Student: Which surface of the target, a plastocyanin-like domain-containing protein, does this nanobody cover?

Tutor: A run of strands and their adjoining loops, where exposed hydrophobic side chains lie beside a glutamate and accessible backbone groups. Every structure here, like every gain, loss or unchanged result, is a computational estimate rather than a measurement.

Student: The target sequence is: MSMRAFSPSNSTKNIVVSAASQRVNVVNRNSPVTVRIVNNGIATVWLNFGDATVTASLSTSLPIGPGVHEVLTLSPGQDGNLYIAAIAAAATGTIYFTPGEGL

The starting nanobody is: QVQLQESGGGLVQPGGSLRLSCIASGRTSDIIFVGWFRQVPGKERTFVSGIYLSDDRRYYVNSVKGRFTISRDRAKNTVYLQMNSLKPEDTAVYYCAAFLRYSIGFYWGQGTQVTVSS

Here is the predicted structure of the unmutated complex.
């Protein structure tokens, strides 16, 4: 598909990222969800995805570079909740997560 | 399902070079990111380098910048890690890992041993 438009469907969540893993409940949905991710900080942010116990680590998480935005399609857990955890090597800016639909 | 097979490890002197390969099979069209991680016995696996397949955006941990280069061959579904100027602290099992669309975690290869010693 040559063209894609992201359509937000829920409010934006955020994490003020630090060297301690923090998480946020991004959406509750019983089907795959598209999430727009915007790293508004100056350092790479490492993300992990899961349930209410998820943690992020510099050792096993997905990197999102400074100023980068990504759109990922993720599967919520069995209870429909999708949590995203974030960490960086040191305190940095805020990373934003907007659930929605992408075509 | 994705399966990943690493190769290219071995024994090398300090200052030497090795090229690791990671060949992917199965649902390869869903892969969005491939990373190399390494593990020393008794320690956590740590990130080394990775590449986003959509735009070839590359990431490196600071200790390998300027020495390691990640690249890929789209036709062969293969990601490479060129490791130059190897040091004893690079000794580890190196794992290839893939992050897929619709997943919440990485799929992991079985690992390849890299040993740097005089």
């Amino acid at each position: 598909m040559s063209m894609r438009a992201f359509s937000p469907s829920n409010s934006t969540k955020n994490i003020v990222v630090s060297a301690a893993s923090q998480r946020v409940n991004v959406v509750n949905r019983n089907s795959p969800v598209t999430v727009r991710i915007v790293n508004n900080g100056i350092a790479t942010v490492w993300l992990n995805f899961g349930d209410a116990t998820v943690t992020a680590s510099l050792s096993t998480s997905l990197p999102i570079g400074p100023g980068v935005h990504e759109v990922l399609t993720l599967s919520p857990g069995q209870d429909g909740n999708l949590y995203i955890a974030a960490i960086a090597a040191a305190a940095t800016g805020t990373i934003y997560f907007t659930p929605g639909e992408g075509l | 399902q994705v399966q990943l097979q690493e190769s290219g490890g071995g024994l090398v002197q300090p200052g030497g070079s090795l090229r690791l390969s990671c060949i992917a099979s199965g649902r390869t069209s869903d892969i969005i990111f491939v990373g190399w991680f390494r593990q020393v016995p008794g320690k956590e696996r740590t990130f080394v380098s990775g590449i986003y397949l959509s735009d070839d955006r590359r990431y490196y941990v600071n200790s390998v910048k300027g020495r390691f280069t990640i690249s890929r061959d789209r036709a062969k579904n293969t990601v490479y890690l060129q490791m130059n100027s190897l040091k004893p602290e690079d000794t580890a099992v190196y794992y290839c890992a893939a992050f897929l669309r619709y997943s919440i975690g990485f799929y992991w290869g079985q690992g390849t041993q890299v040993t740097v010693s005089s």

Numbering runs sequentially along each chain, with no antibody scheme. Suppose the binder's Tyr52 goes to His, Tyr59 to Asp and Phe106 to Gly. What do the originals touch?

Tutor: In CDR2, Tyr52 lies against the target's Leu62 and Glu70 and hydrogen-bonds to its Pro63 backbone, while Tyr59 covers Pro63 and Gly65, bonding to the Gly65 backbone. Phe106, in CDR3, rests on target residues Thr60 to Leu62. The candidate scores far below the start and has no reliable pose. Losing three large rings probably removes too much contact surface.

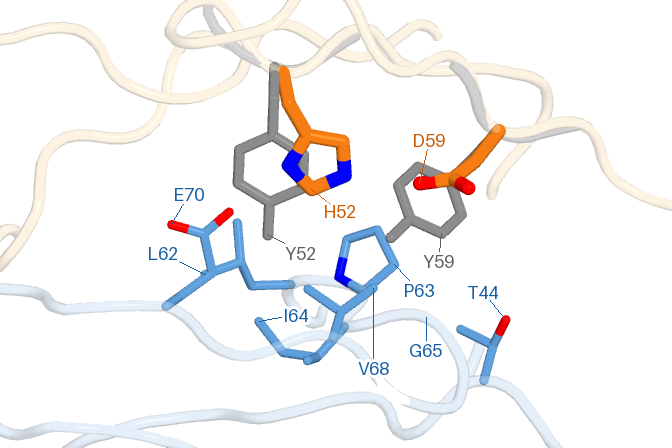
Tyr52 to His and Tyr59 to Asp, laid onto the earlier pose near Leu62, Pro63 and Gly65, with old side chains gray, new ones orange and target residues blue. Dashes in these pictures mark polar contacts in a single prediction; only those that persist from model to model count as bonds in the text.

Student: What about Phe33 to Leu with Tyr59 to Arg? Phe33, in CDR1, sits on the target's Leu62 and Pro63, next to Tyr59's patch.

Tutor: That is expected to reduce affinity sharply. The placement is uncertain, so I can only suggest that the pair covers this nonpolar patch poorly.

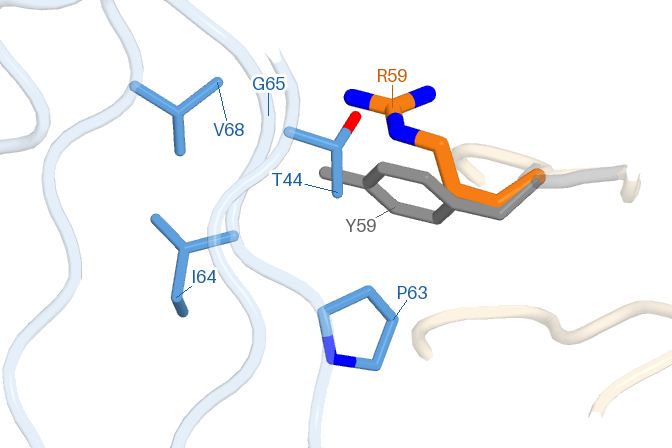
Tyr59 to Arg, laid onto the earlier pose near the target's Pro63 and Gly65.

Student: And Asp55 to Thr? This CDR2 aspartate has no consistent target partner.

Tutor: It is predicted to be beneficial and becomes the current lead. Thr55 grazes the target's Glu70, and Tyr59 gains contact with Ile64. Removing a negative charge near that glutamate plausibly relieves repulsion.

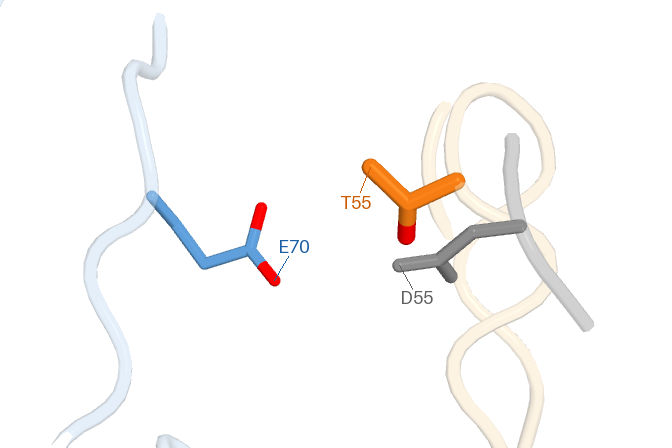
Asp55 to Thr beside the target's Glu70.

Student: How about Tyr52 to Phe, removing the hydroxyl from the residue bonded to the target's Pro63 backbone?

Tutor: It scores below the current lead. The ring still meets Leu62 and Glu70, but the hydrogen bond disappears, and the binder's Phe106 leaves Leu62. The hydroxyl seems to help anchor the loop.

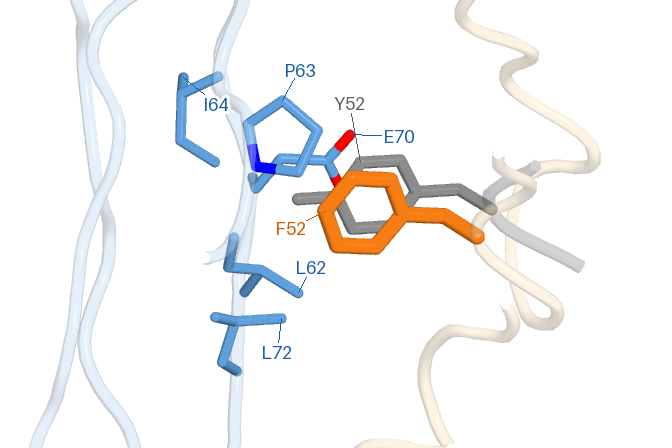
Tyr52 to Phe among the target's Leu62, Pro63 and Glu70.

Student: Take Tyr52 to Trp, Tyr59 to Gly and Phe106 to Leu, the rings along the target's Ser61 to Gly65 stretch.

Tutor: The prediction is strongly deleterious. Trp52 reaches the target's Ile64 and Leu72 but lacks the Pro63 bond, Gly59 holds no lasting contact, and Leu106 only skims the surface. Those losses may outweigh the bigger ring, though no single change can be blamed.

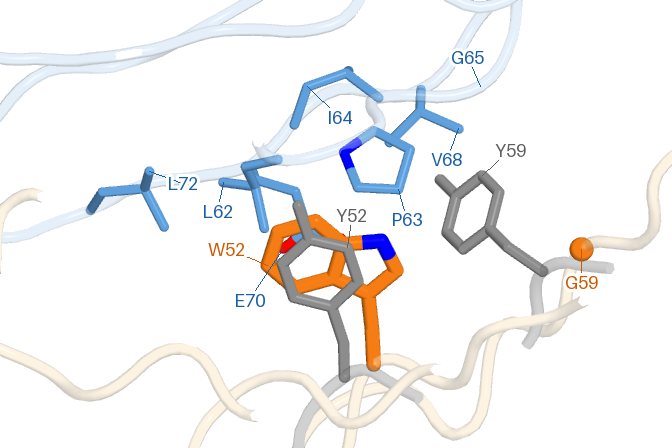
Tyr52 to Trp and Tyr59 to Gly near the target's Leu62, Pro63, Gly65 and Leu72.

Student: What of Tyr102 to Gly in CDR3? Its ring touches the target's Pro32 and Thr73, and its backbone bonds with Thr73 and Ser75.

Tutor: That is predicted to be neutral, so the current lead stays. Glycine keeps both backbone bonds, and the binder's Phe47 gains one with the target's Ser59. The main chain apparently matters more here than the ring.

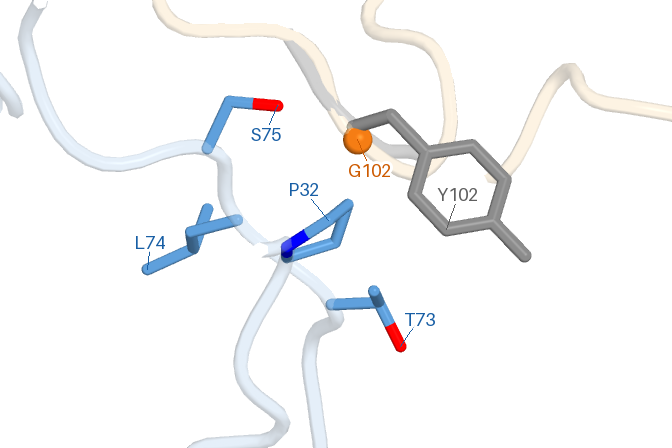
Tyr102 to Gly beside the target's Pro32, Thr73 and Ser75.

Student: Consider Ile32 to Pro, Phe99 to Ile and Ile104 to Leu. On the target, Ile32 touches Leu72, Phe99 spans Phe49, Leu62 and Leu74, and Ile104 meets Phe49.

Tutor: Together they are expected to reduce affinity. Pro32 and Leu104 keep those partners, Leu104 adding Gly50, but Ile99 retains only Leu62. The shorter reach of Ile99 is a plausible cause, though it isn't isolated.

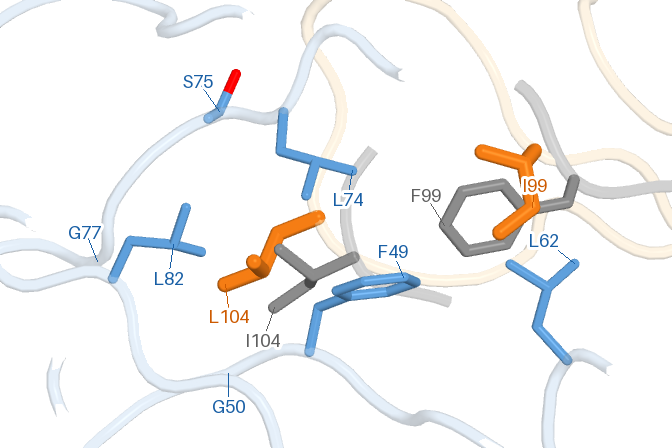
Phe99 to Ile and Ile104 to Leu near the target's Phe49, Leu62 and Leu74.

Student: And Tyr59 to Ser with Ile104 to Gln? The originals cover the target's Pro63 to Gly65 and Phe49, respectively.

Tutor: This candidate scores below the current lead. The pose shifts, Ser59 on the binder finds no stable partner, and Gln104 bonds through its backbone to the target's Asn48. New polar contacts evidently fail to repay the lost hydrophobic packing.

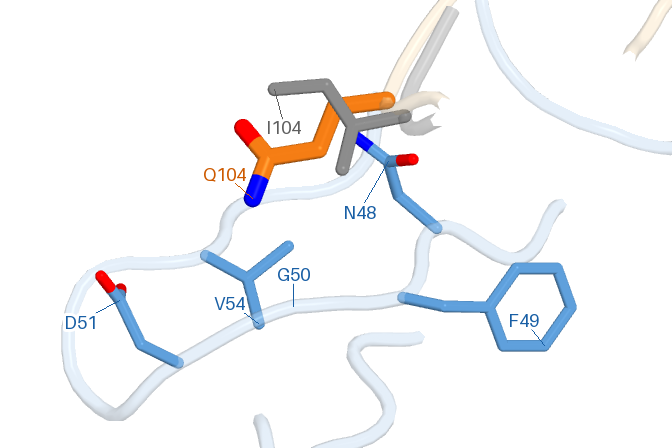
Ile104 to Gln near the target's Asn48 and Phe49, with the old binder laid onto the new pose.

Student: What happens with Tyr59 to Gln and Tyr102 to Phe, where the tyrosines bond to the target's Gly65 and to Thr73 and Ser75?

Tutor: Predicted affinity is greatly reduced. Gln59 keeps Pro63 and the Gly65 bond but packs less widely, Phe102 loses the backbone pairing with Thr73, and the binder's Ile104 leaves Phe49. That pairing may matter, but the contacts don't fully explain so large a drop.

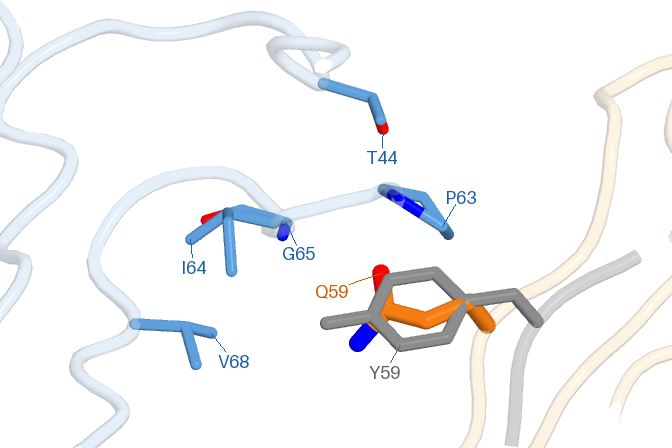
Tyr59 to Gln beside the target's Pro63, Ile64 and Gly65.

Student: Suppose Tyr52 to Phe, Tyr59 to Asp and Ile104 to Val, at the contacts with the target's Pro63, Gly65 and Phe49?

Tutor: It scores far below the current lead, without a dependable pose. Phe52 was already unfavorable alone, and a carboxylate near the nonpolar Pro63 could add to the cost.

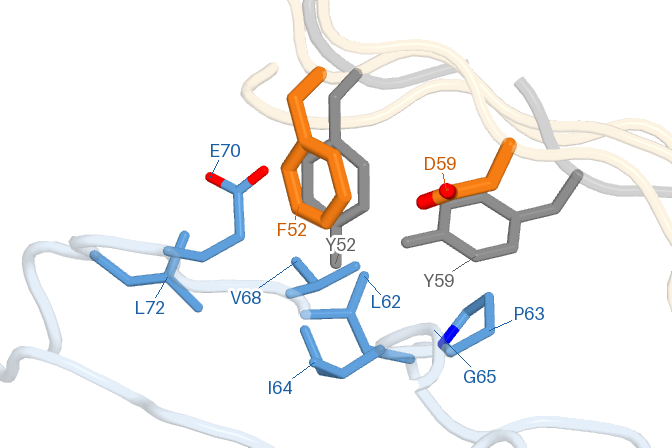
Tyr52 to Phe and Tyr59 to Asp near the target's Leu62, Pro63 and Gly65.

Student: How do Tyr52 to Ala and Tyr102 to Ser fare? Those rings lie on the target's Leu62 and Glu70, and on Pro32 and Thr73.

Tutor: They are predicted to be highly deleterious, and no clear binding mode emerges. Since position 102 can spare its ring, I suspect the space left by Ala52.

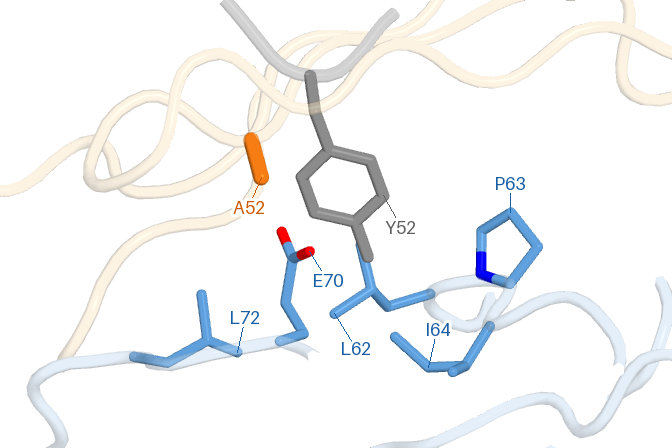
Tyr52 to Ala near the target's Leu62, Pro63 and Glu70.

Student: What about Ile32 to Gln with Tyr102 to Gly? They touch the neighboring target residues Leu72 and Thr73.

Tutor: This pair is expected to enhance affinity and becomes the current lead. Gln32 still lies on Leu72 and adds a hydrogen bond to the Thr73 backbone, while Gly102 keeps its own Thr73 pairing. Gly102 alone was neutral, so the glutamine probably supplies the gain, perhaps helped by the glycine.

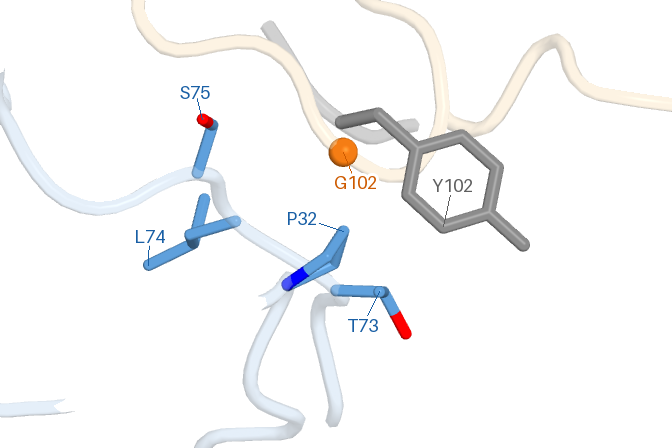
Tyr102 to Gly beside the target's Thr73 and Ser75.

Student: And Tyr52 to Met? The tyrosine now contacts the target's Leu62, Pro63, Glu70 and Leu72.

Tutor: It scores below the current lead. Methionine keeps only Glu70 and Leu72, and the binder's Tyr59 loses its hold on Gly65. A flexible chain with no hydroxyl seems a poor stand-in for the ring and its Pro63 bond.

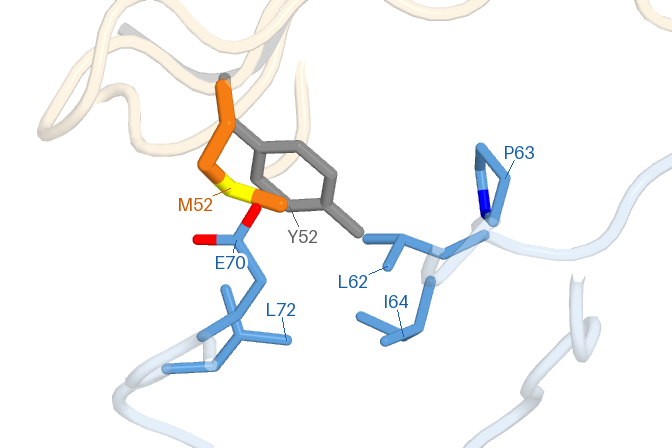
Tyr52 to Met among the target's Leu62, Pro63, Glu70 and Leu72.

Student: Take Tyr52 to Leu, Asp56 to Glu and Gly102 to Phe. Tyr52 bonds to the target's Pro63, Asp56 has no regular partner, and Gly102 pairs with Thr73.

Tutor: A large reduction in affinity is expected, with the pose unresolved. Leucine cannot supply the tyrosine's hydrogen bond, which may be part of the reason.

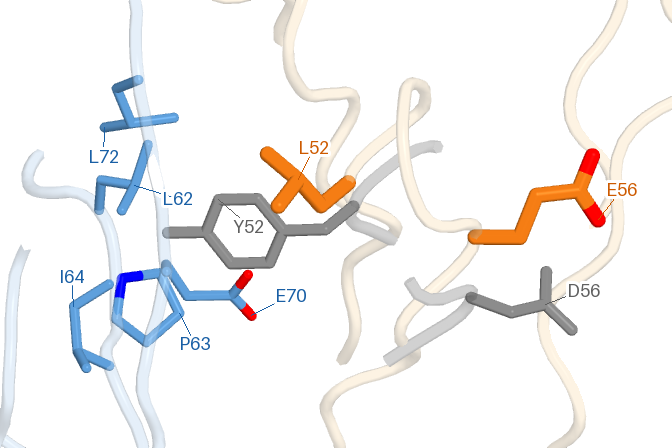
Tyr52 to Leu and Asp56 to Glu near the target's Leu62, Pro63 and Glu70.

Student: What does Tyr52 to Trp do alone, in that same site between the target's Leu62 and Leu72?

Tutor: It is predicted to be deleterious. Yet Trp52 bonds to the Pro63 backbone, touches Leu62, Glu70 and Leu72, and adds Ile64. The contacts don't account for this result; perhaps the bulkier ring fits less comfortably.

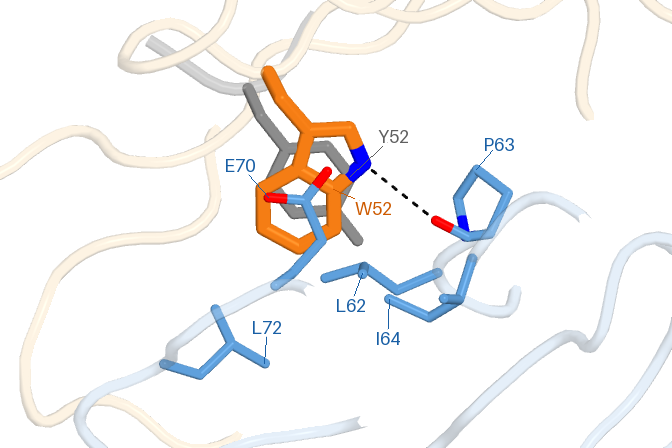
Tyr52 to Trp among the target's Leu62, Pro63, Ile64 and Leu72.

Student: And Tyr52 to Asp with Gly102 to Asp, where the binder meets the target's Leu62, Glu70 and Thr73?

Tutor: That scores far below the current lead, and no pose is trustworthy. Asp52 would put a negative charge beside leucines and Glu70, probably a poor match for both.

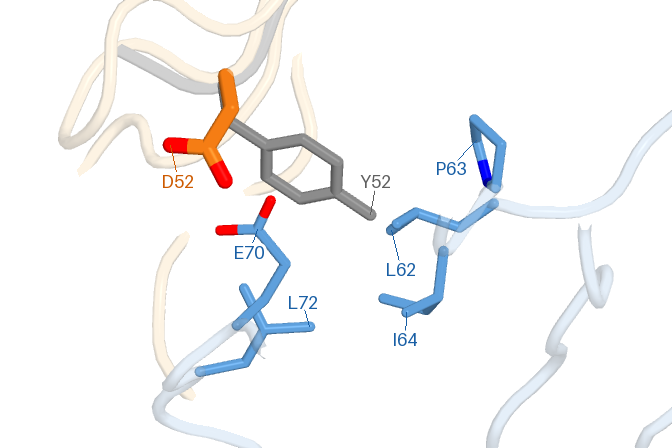
Tyr52 to Asp, laid onto the earlier pose near the target's Leu62, Glu70 and Leu72.

Student: Consider Tyr59 to Pro, Leu100 to Ile and Ser103 to Arg. Tyr59 covers the target's Pro63 to Gly65, while in CDR3 Leu100 brushes Thr73 and Ser103 brushes Thr73 to Ser75.

Tutor: The combination is predicted to be beneficial and becomes the current lead. Pro59 touches only Pro63, and Ile100 and Arg103 make glancing contacts. Elsewhere, the binder's Thr55 hydrogen-bonds to Glu70 and Phe106 regains Leu62, though Ile104 leaves Phe49. Proline might stiffen CDR2 in a useful shape, but the credit cannot be divided among the three.

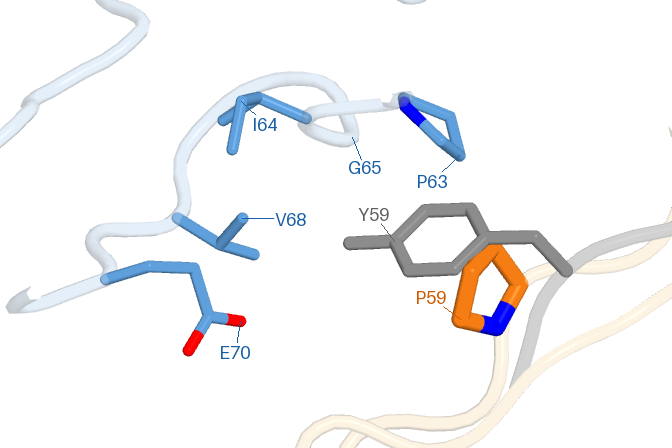
Tyr59 to Pro near the target's Pro63, Gly65 and Glu70.

Student: What about Tyr52 to Phe with Phe106 to Arg? Both originals rest on the target's Leu62.

Tutor: That is expected to reduce affinity severely. Phe52 adds Ile64 but forfeits the Pro63 bond, and Arg106 trades Leu62 for a bond to the Thr60 backbone. Uncovering the leucine may compound the missing hydroxyl.

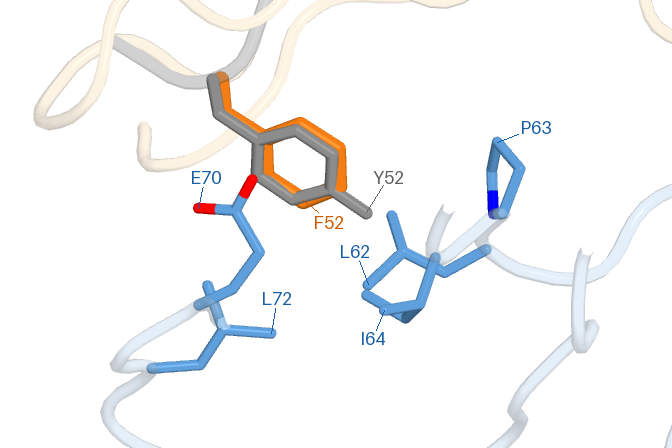
Tyr52 to Phe near the target's Leu62, Pro63 and Ile64.

Student: Which design comes out best overall?

Tutor: The one carrying Ile32 to Gln, Asp55 to Thr, Tyr59 to Pro, Leu100 to Ile, Tyr102 to Gly and Ser103 to Arg. It scores far above the start, with a confidently predicted interface.

Its sequence is: QVQLQESGGGLVQPGGSLRLSCIASGRTSDIQFVGWFRQVPGKERTFVSGIYLSTDRRPYVNSVKGRFTISRDRAKNTVYLQMNSLKPEDTAVYYCAAFIRGRIGFYWGQGTQVTVSS

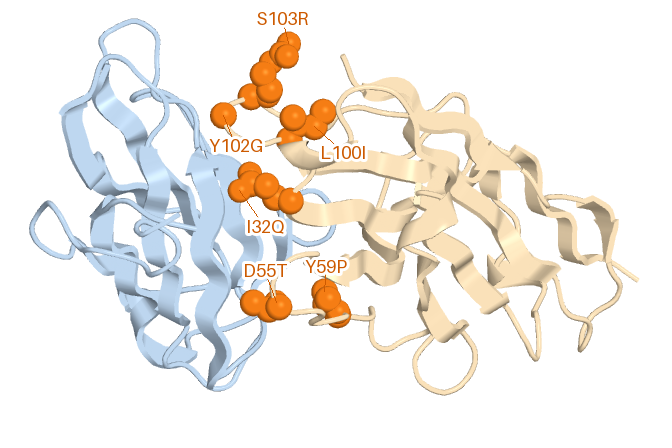
The final complex, target pale blue and binder pale orange, with side chains that differ from the start as orange spheres.

Student: So what does this target want from a binder?

Tutor: The predictions favor aromatic cover for its hydrophobic surface: binder Phe33 and Phe106 on Leu62, Phe47 on Trp46 and Pro63, and Phe99 on Phe49 and Leu74. Tyrosine is the clearest preference, at binder position 52, where it combines packing with a bond to the Pro63 backbone. Every candidate replacing it scores lower.

The target's Glu70 suits neutral polar or positive partners, as in Thr55's hydrogen bond and Arg57's salt bridge. Its Thr73 backbone is served by Gln32 and the main chain at binder position 102, where glycine suffices. Position 59 can hold tyrosine or, alongside the Ile100 and Arg103 changes, proline.

The predictions disfavor acidic side chains near Glu70 or Pro63, and shrinking or charging the phenylalanines that cover the hydrophobic patch, although most of that evidence comes from combined changes.